# Shaping a minibinder for a ketosteroid isomerase-related protein

How does a small helical protein grip a surface made of prolines, glycines and a few greasy side chains, with acidic residues close by? That is the problem posed by this site on a bacterial ketosteroid isomerase-related protein. All structures and effects described here come from modelling, and none has been checked by experiment.

Target sequence: MTTTSTDSPNVKLAKEYFVRADAQRPDLLELFHPEFEMYFPKLGFAHGPGAFMEMASGFAGEMASINHDFENYLFIENGSHVVAEGTSSGAMTDGRTWKAGETPGGRFCNVFQIKDGLIKSVHVYLDPDYVGDDEARFRWGREGRSW

Starting minibinder, 66 residues: MLALWRVIVRAFVGARDPEEFDRRLERGLRELAREGVTFTEEEREFLEREREVIREFLRVRVEAAR

Folding the sequences together gives this model.
């Protein structure tokens, strides 16, 4: 665990979510409230703590690894909500990769809701095209982009 | 609902396959029953949904490891 003593309990919980999720730990489910809800682009809303497992199973054929190095993420907390914004790094099973700060994929914003000390929801906002298969559709003539 | 969820999660964590998960789940549910805990219809529906999802996850993981 890489949280600091100055983080609030809710921020610590959000960070622990990344630690356990990146490591594919089954005890990630210990962090979830039974009313758990997840939103993920293209997949929509799913209800129940098992919704995360369903989505993870869907990714297993395509994604080999993902890492959220949250040391440089933006964390915003208001009441029972934590927003985490940053960029992930990882690899697809076909060998293609994306790398935080160096390539376009992986930038995300998560909105966590906490209830009874547990994660009641994770709404994920990102472009799920981590390795840029759709880039040709979105040409706006820029070079020198940063990530 | 929290008590039921805790039993489900403890059954899942450490289970290597769907049959082990079922055995651990049954044990935890029997312990709750001995304590006099009964479930509403909503809780029974929750149990069946989460059990099915977890069993499928474990099944896929076992198959991928072959």
């Amino acid at each position: 665990m890489t949280t600091t003593s100055t983080d609030s309990p809710n921020v610590k919980l959000a960070k622990e979510y990344f630690v356990r999720a990146d490591a594919q730990r089954p005890d990630l489910l210990e962090l979830f409230h039974p009313e758990f809800e997840m939103y993920f682009p293209k997949l929509g809303f799913a209800h129940g703590p098992g919704a995360f497992m369903e989505m993870a199973s869907g990714f297993a054929g395509e994604m080999a690894s993902i890492n959220h190095d949250f040391e440089n993420y933006l964390f915003i907390e208001n009441g029972s909500h934590v927003v985490a914004e940053g960029t992930s790094s990882g690899a697809m099973t076909d060998g293609r990769t994306w790398k935080a700060g160096e390539t376009p994929g992986g930038r995300f914003c998560n909105v966590f809701q906490i209830k009874d000390g547990l994660i009641k929801s994770v709404h994920v906002y990102l472009d799920p095209d981590y390795v840029g298969d759709d880039e040709a559709r979105f040409r706006w003539g820029r070079e020198g982009r940063s990530w | 609902m929290l008590a039921l969820w805790r039993v489900i999660v403890r059954a899942f964590v450490g289970a290597r396959d769907p049959e082990e998960f079922d055995r651990r789940l049954e044990r935890g549910l029997r312990e709750l029953a001995r304590e006099g805990v009964t479930f509403t219809e909503e809780e029974r529906e929750f149990l069946e949904r989460e059990r099915e999802v977890i069993r499928e996850f474990l099944r896929v993981r076992v198959e991928a490891a072959r």

Near the binder's N-terminus, M1 and L2 rest on target P34, while W5 lies against target L29, P34 and P49 and hydrogen-bonds to the backbone of F32. Binder V9, F12 and V13 continue along helix 1, and F46, E50, V53 and F57 face the target from helix 3. Each step is compared with the reference, the best design so far.

## The faces of helices 1 and 3

Step 1, M1->G/V13->I/V53->N, gives a poorer predicted binder. Binder I13 adds target P26 and E30 to its contact with D27, but G1 lets go of target P34, and N53 leaves target G50 and E54. Neighboring contacts also shift. The lost packing may outweigh the isoleucine's extra reach.

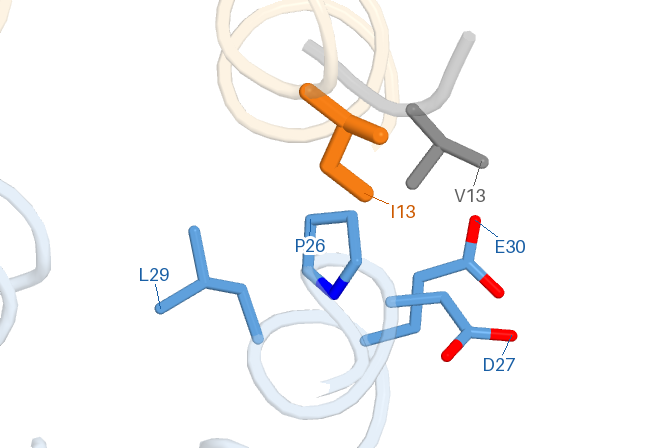
V13->I near target P26, D27, L29 and E30, with the old side chain gray, the new one orange and target residues blue. Here and below, any dashes link polar atoms that lie close in one sampled model; the text goes by what most predictions agree on, which may be fewer bonds.

Step 2, W5->A/F46->T, is predicted to be very damaging, and the model finds no convincing placement for the binder. Both original rings lie against target P34 and P49. Aromatic faces pack well on proline, and small replacements probably leave that surface uncovered.

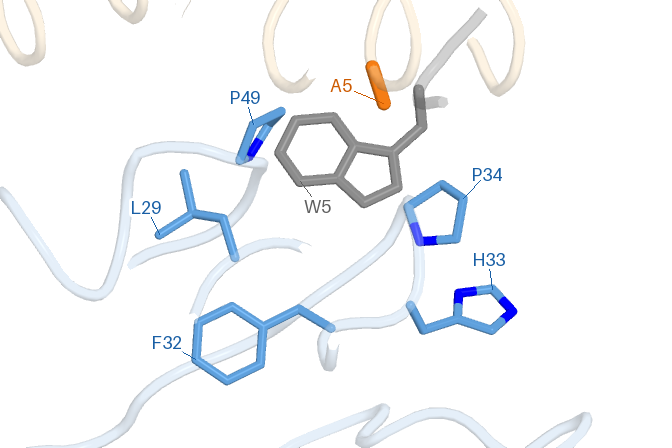
W5->A near target L29, F32, P34 and P49.

Step 3, F46->Q/F57->W, yields a much poorer predicted binder, again without a reliable pose. Glutamine removes a ring from the target prolines, while tryptophan enlarges the one resting on target M53. Either could be responsible.

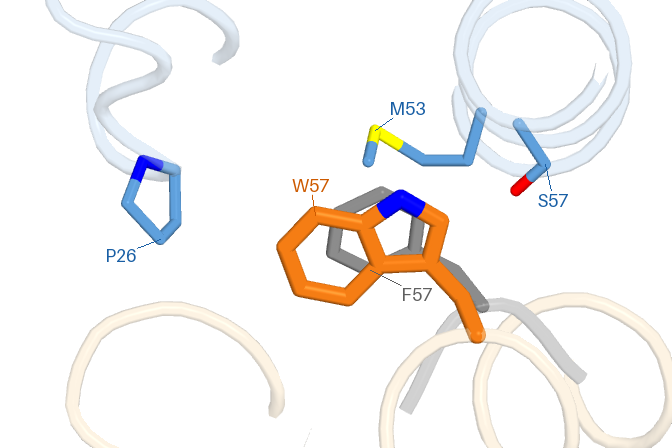
F57->W near target P26, M53 and S57.

## The periphery and the target's G50–M53 surface

Step 4, V7->A/R27->E, is predicted to be helpful and becomes the reference. Neither binder position holds a steady target contact before or after, so the interface does not explain the gain. Alanine's preference for helices may play a part.

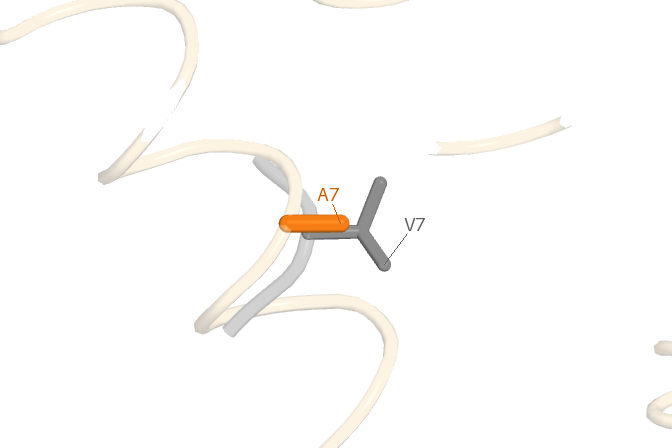
V7->A, with no target residue close enough to be drawn.

Step 5, F12->Y/E50->Q/V53->A, makes a better predicted binder, and all three mutations are carried forward. Binder Y12 keeps the phenylalanine's contacts with target P26, L29 and M53. Binder Q50 gives up packing on target G48 and P49 but retains the hydrogen bond to the G50 backbone. Binder A53 stays on target G50 while releasing E54, and binder F57 now also reaches target A56. Removing a negative charge and some bulk may let helix 3 settle more comfortably, though the contributions cannot be separated.

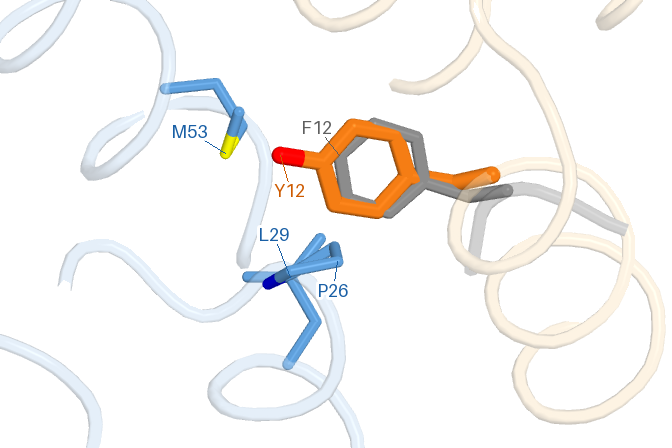
F12->Y near target P26, L29 and M53.

## Around the target's prolines and M53

Step 6, W5->E/Y12->Q/F46->H, is predicted to be severely harmful, leaving the binding pose uncertain. Three large aromatics give way to more polar residues, which are probably ill suited to covering the target's prolines, L29 and M53.

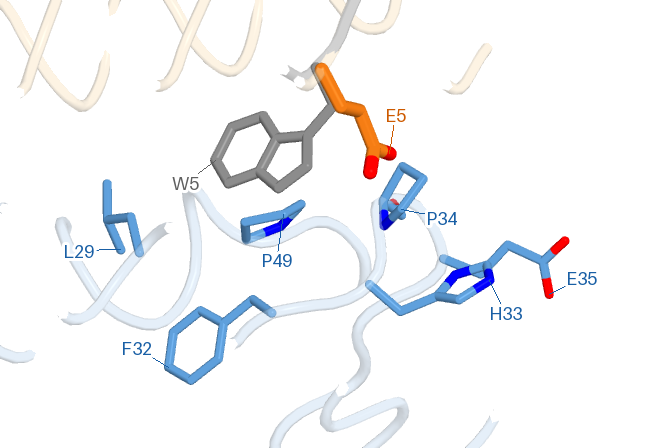
W5->E, laid onto the earlier design's pose, near target L29, F32, P34 and P49.

Step 7, W5->V/Q50->R, also gives a far poorer predicted binder, with no dependable docking. Valine is hydrophobic, but it lacks the indole's breadth and its NH, the likely donor to the target F32 backbone. Arginine may also fit badly where binder Q50 meets target G50.

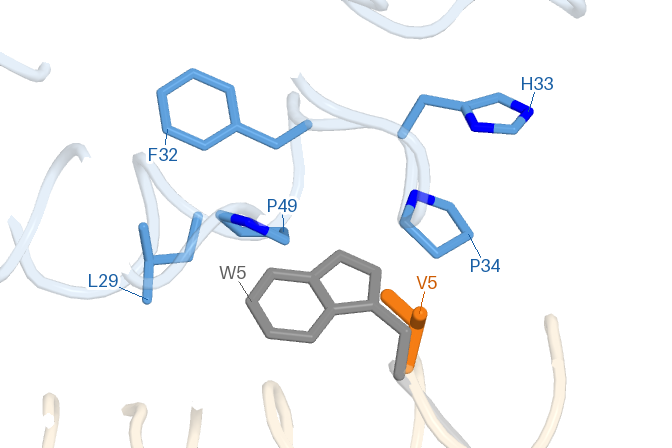
W5->V, laid onto the earlier design's pose, near target L29, F32, P34 and P49.

In step 8, L2->Y/I54->V is predicted to be highly damaging, and no clear pose emerges. Tyrosine may be too bulky for the binder leucine's place on target P34. Binder I54 only grazes target L29 and M53, but shortening it could disturb the binder's own packing.

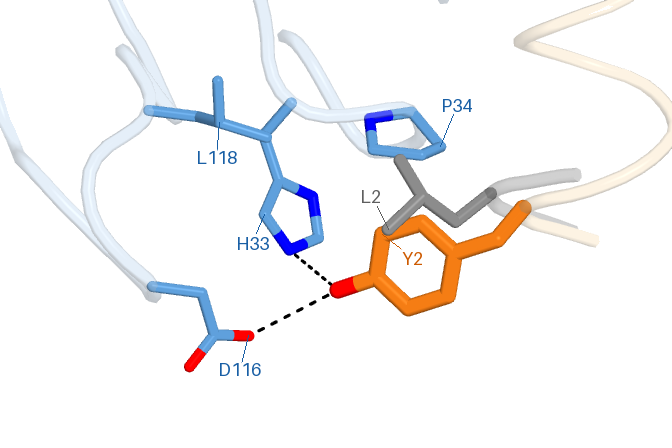
L2->Y near target H33, P34, D116 and L118.

Step 9, L2->F/F57->L, produces a much poorer predicted binder that the model cannot place with confidence. A ring again replaces the leucine on target P34, while another is removed from target M53 and A56. Both positions stay hydrophobic, which suggests that shape matters too.

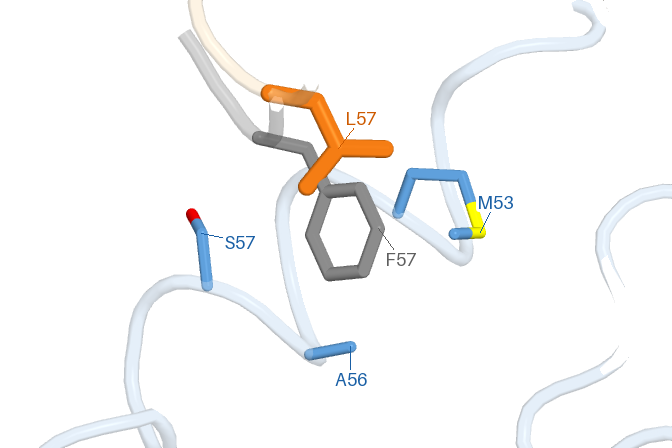
F57->L near target M53, A56 and S57.

Step 10, Y12->D/V60->I, is predicted to be very harmful, with no trustworthy complex. Binder V60 merely brushes target S57 and A60, so the aspartate is the likelier cause. It puts a short, charged side chain where a ring covered target P26, L29 and M53.

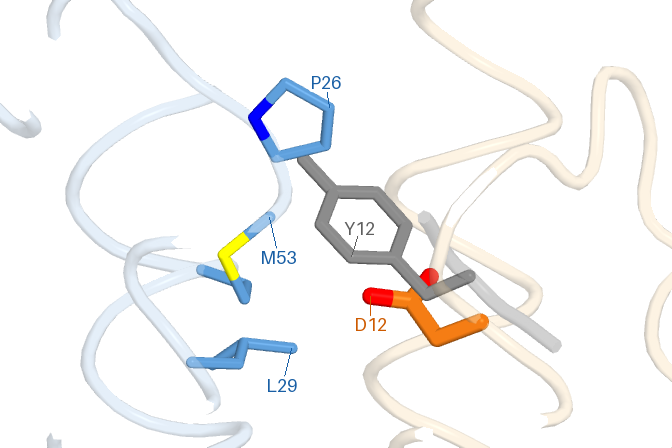
Y12->D near target P26, L29 and M53.

With step 11, L2->E/F46->R/F57->Y, comes a far poorer predicted binder and an unresolved pose. Two nonpolar partners of target P34 become charged, and burying charges against proline is costly. That may mask any effect of the new hydroxyl near target M53.

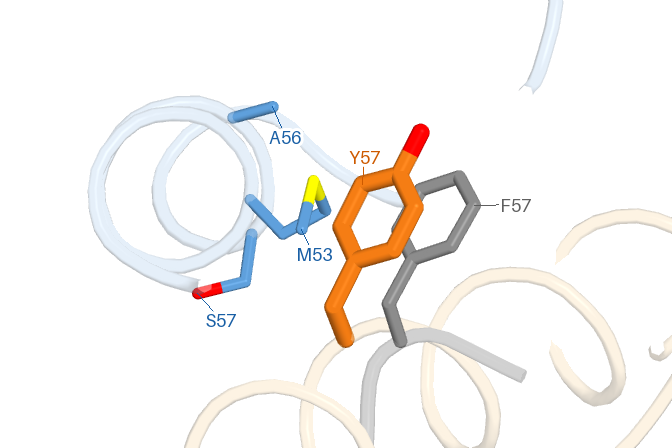
F57->Y near target M53, A56 and S57.

Step 12, L2->I/V9->A/F46->E, is predicted to be strongly damaging, and the docking is again unreliable. Glutamate replaces the ring on target P34 and P49, alanine offers less surface to target L29 and E30, and isoleucine branches differently beside P34. These changes may compound one another.

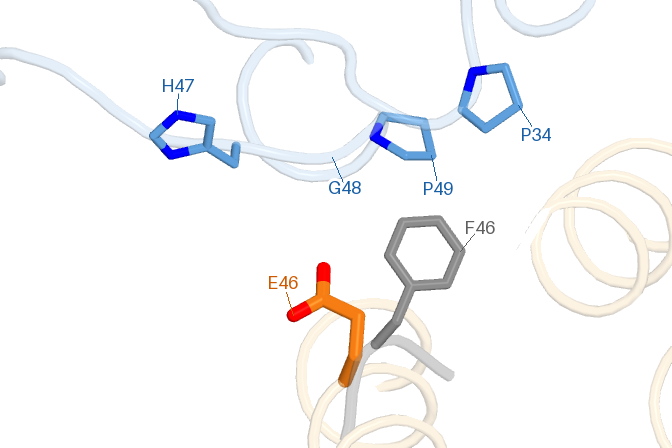
F46->E near target P34, G48 and P49.

## The binder's N-terminus and outer positions

Step 13, M1->R/I54->V, is a much poorer predicted binder. Binder R1 still packs on target P34, and V54 loses only a faint contact with target L29. Binder W5 even gains a hydrogen bond to the target L29 backbone, and binder Q50 picks up target G48. These contacts do not account for so large a drop. I54->V, shared with step 8, is a suspect but never appears alone.

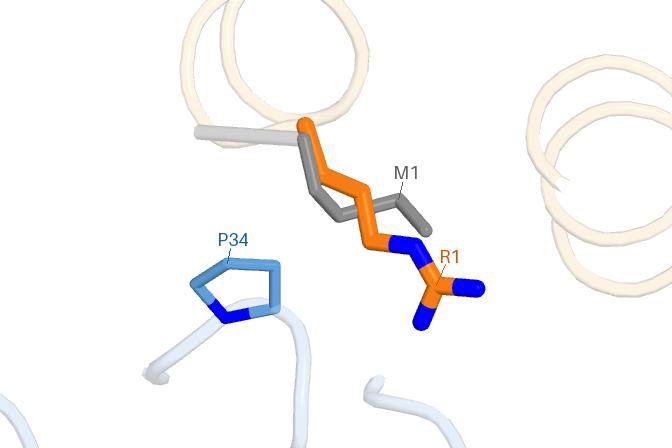
M1->R near target P34.

Step 14, E35->A/R61->M, is predicted to be advantageous and becomes the reference. Binder position 35 has no steady target contact in either form, while M61 lightly touches target A60, which the arginine did not. Methionine suits a small nonpolar neighbor, but so faint a contact hardly explains the gain.

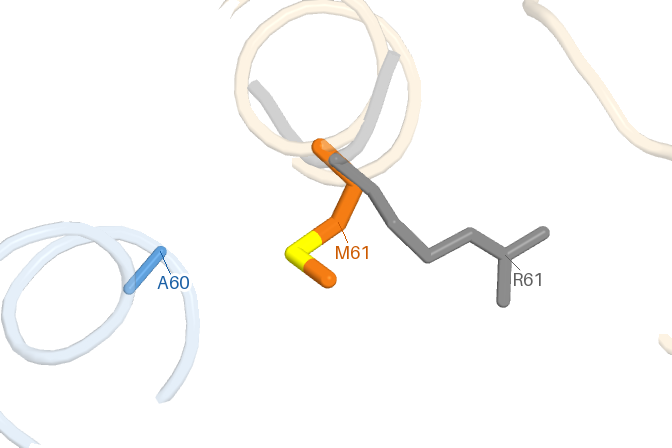
R61->M near target A60.

## Helix 3 and the target's G50–A60 stretch

Step 15, F46->V/V60->M, is predicted to be very damaging, and no credible pose remains. Valine probably cannot span target P34 and P49 as phenylalanine does. The longer methionine might also crowd target S57 and A60.

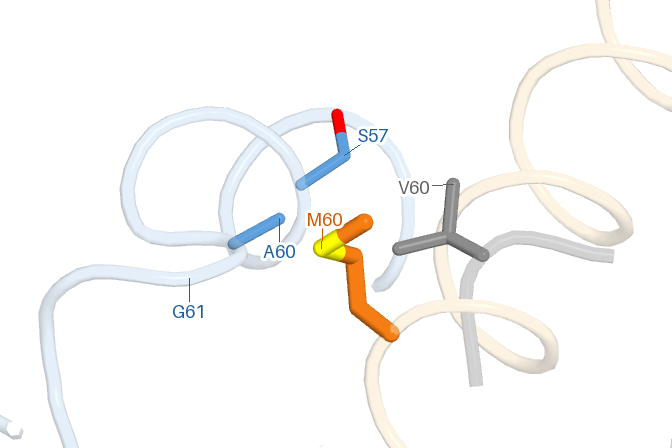
V60->M near target S57, A60 and G61.

Step 16, Y12->W/A53->Y, results in a far poorer predicted binder. Binder W12 keeps target L29 but loses P26 and M53. Binder Y53 still meets target G50, while binder F57 loses target A56. The larger rings may hold the two surfaces apart.

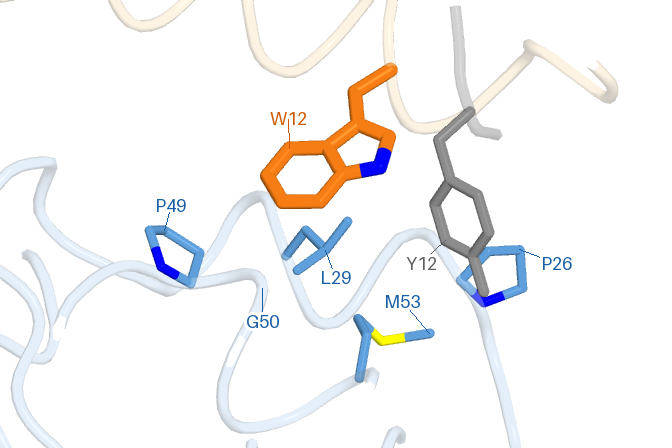
Y12->W near target P26, L29, P49, G50 and M53.

Step 17, F57->L/M61->I, is predicted to be harmful, so the reference stands. Binder L57 keeps target M53 and A56 and adds packing and a backbone hydrogen bond with S57, while binder I54 packs on target M53. However, binder I61 leaves target A60, and binder Y12 loses target M53. New contacts therefore need not mean improvement. Because a pose survives with L57 here, L2->F may have contributed to the larger loss in step 9.

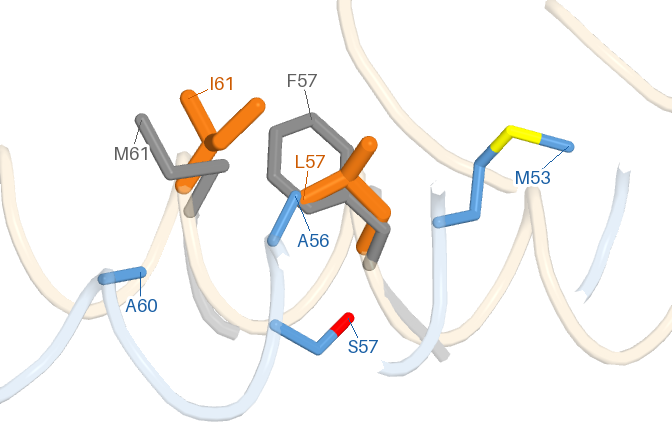
F57->L/M61->I near target M53, A56, S57 and A60.

## What this target wants

The best design comes from step 14. It carries V7->A/F12->Y/R27->E/E35->A/E50->Q/V53->A/R61->M and is a far better predicted binder than the start, with a confidently modelled interface.

Final sequence: MLALWRAIVRAYVGARDPEEFDRRLEEGLRELARAGVTFTEEEREFLERQREAIREFLRVMVEAAR

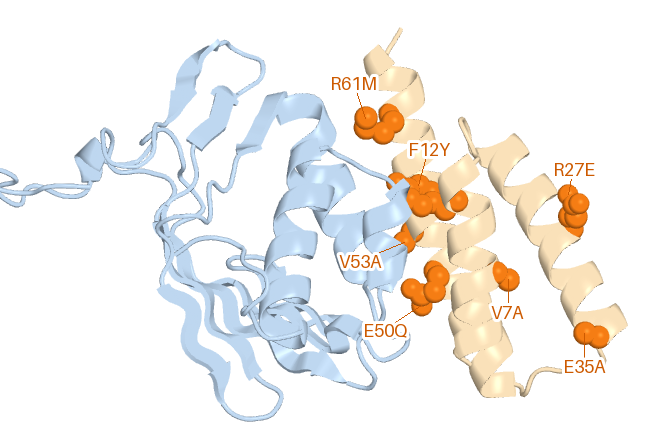
The whole final complex, with the target pale blue, the binder pale orange and side chains that differ from the start as orange spheres.

The predictions favor aromatic cover for the target's nonpolar surface. Binder W5 and F46 lie over target P34 and P49, with W5 also hydrogen-bonding to the F32 backbone. Binder Y12, or the original phenylalanine, covers target P26, L29 and M53, and binder F57 meets target M53 and A56.

Around these rings, the predictions favor aliphatic side chains: binder M1 and L2 on target P34, binder V9 and V13 along target P26–E30, and binder I54 at the margin. Opposite target G50, the best design places a small A53 and a neutral, hydrogen-bonding Q50.

The modelled results argue against small or polar replacements for the rings, charges against the prolines, and extra bulk at binder positions 2, 12 and 53. Every step combines mutations, so these preferences are inferences from patterns, and no single mutation's effect is established.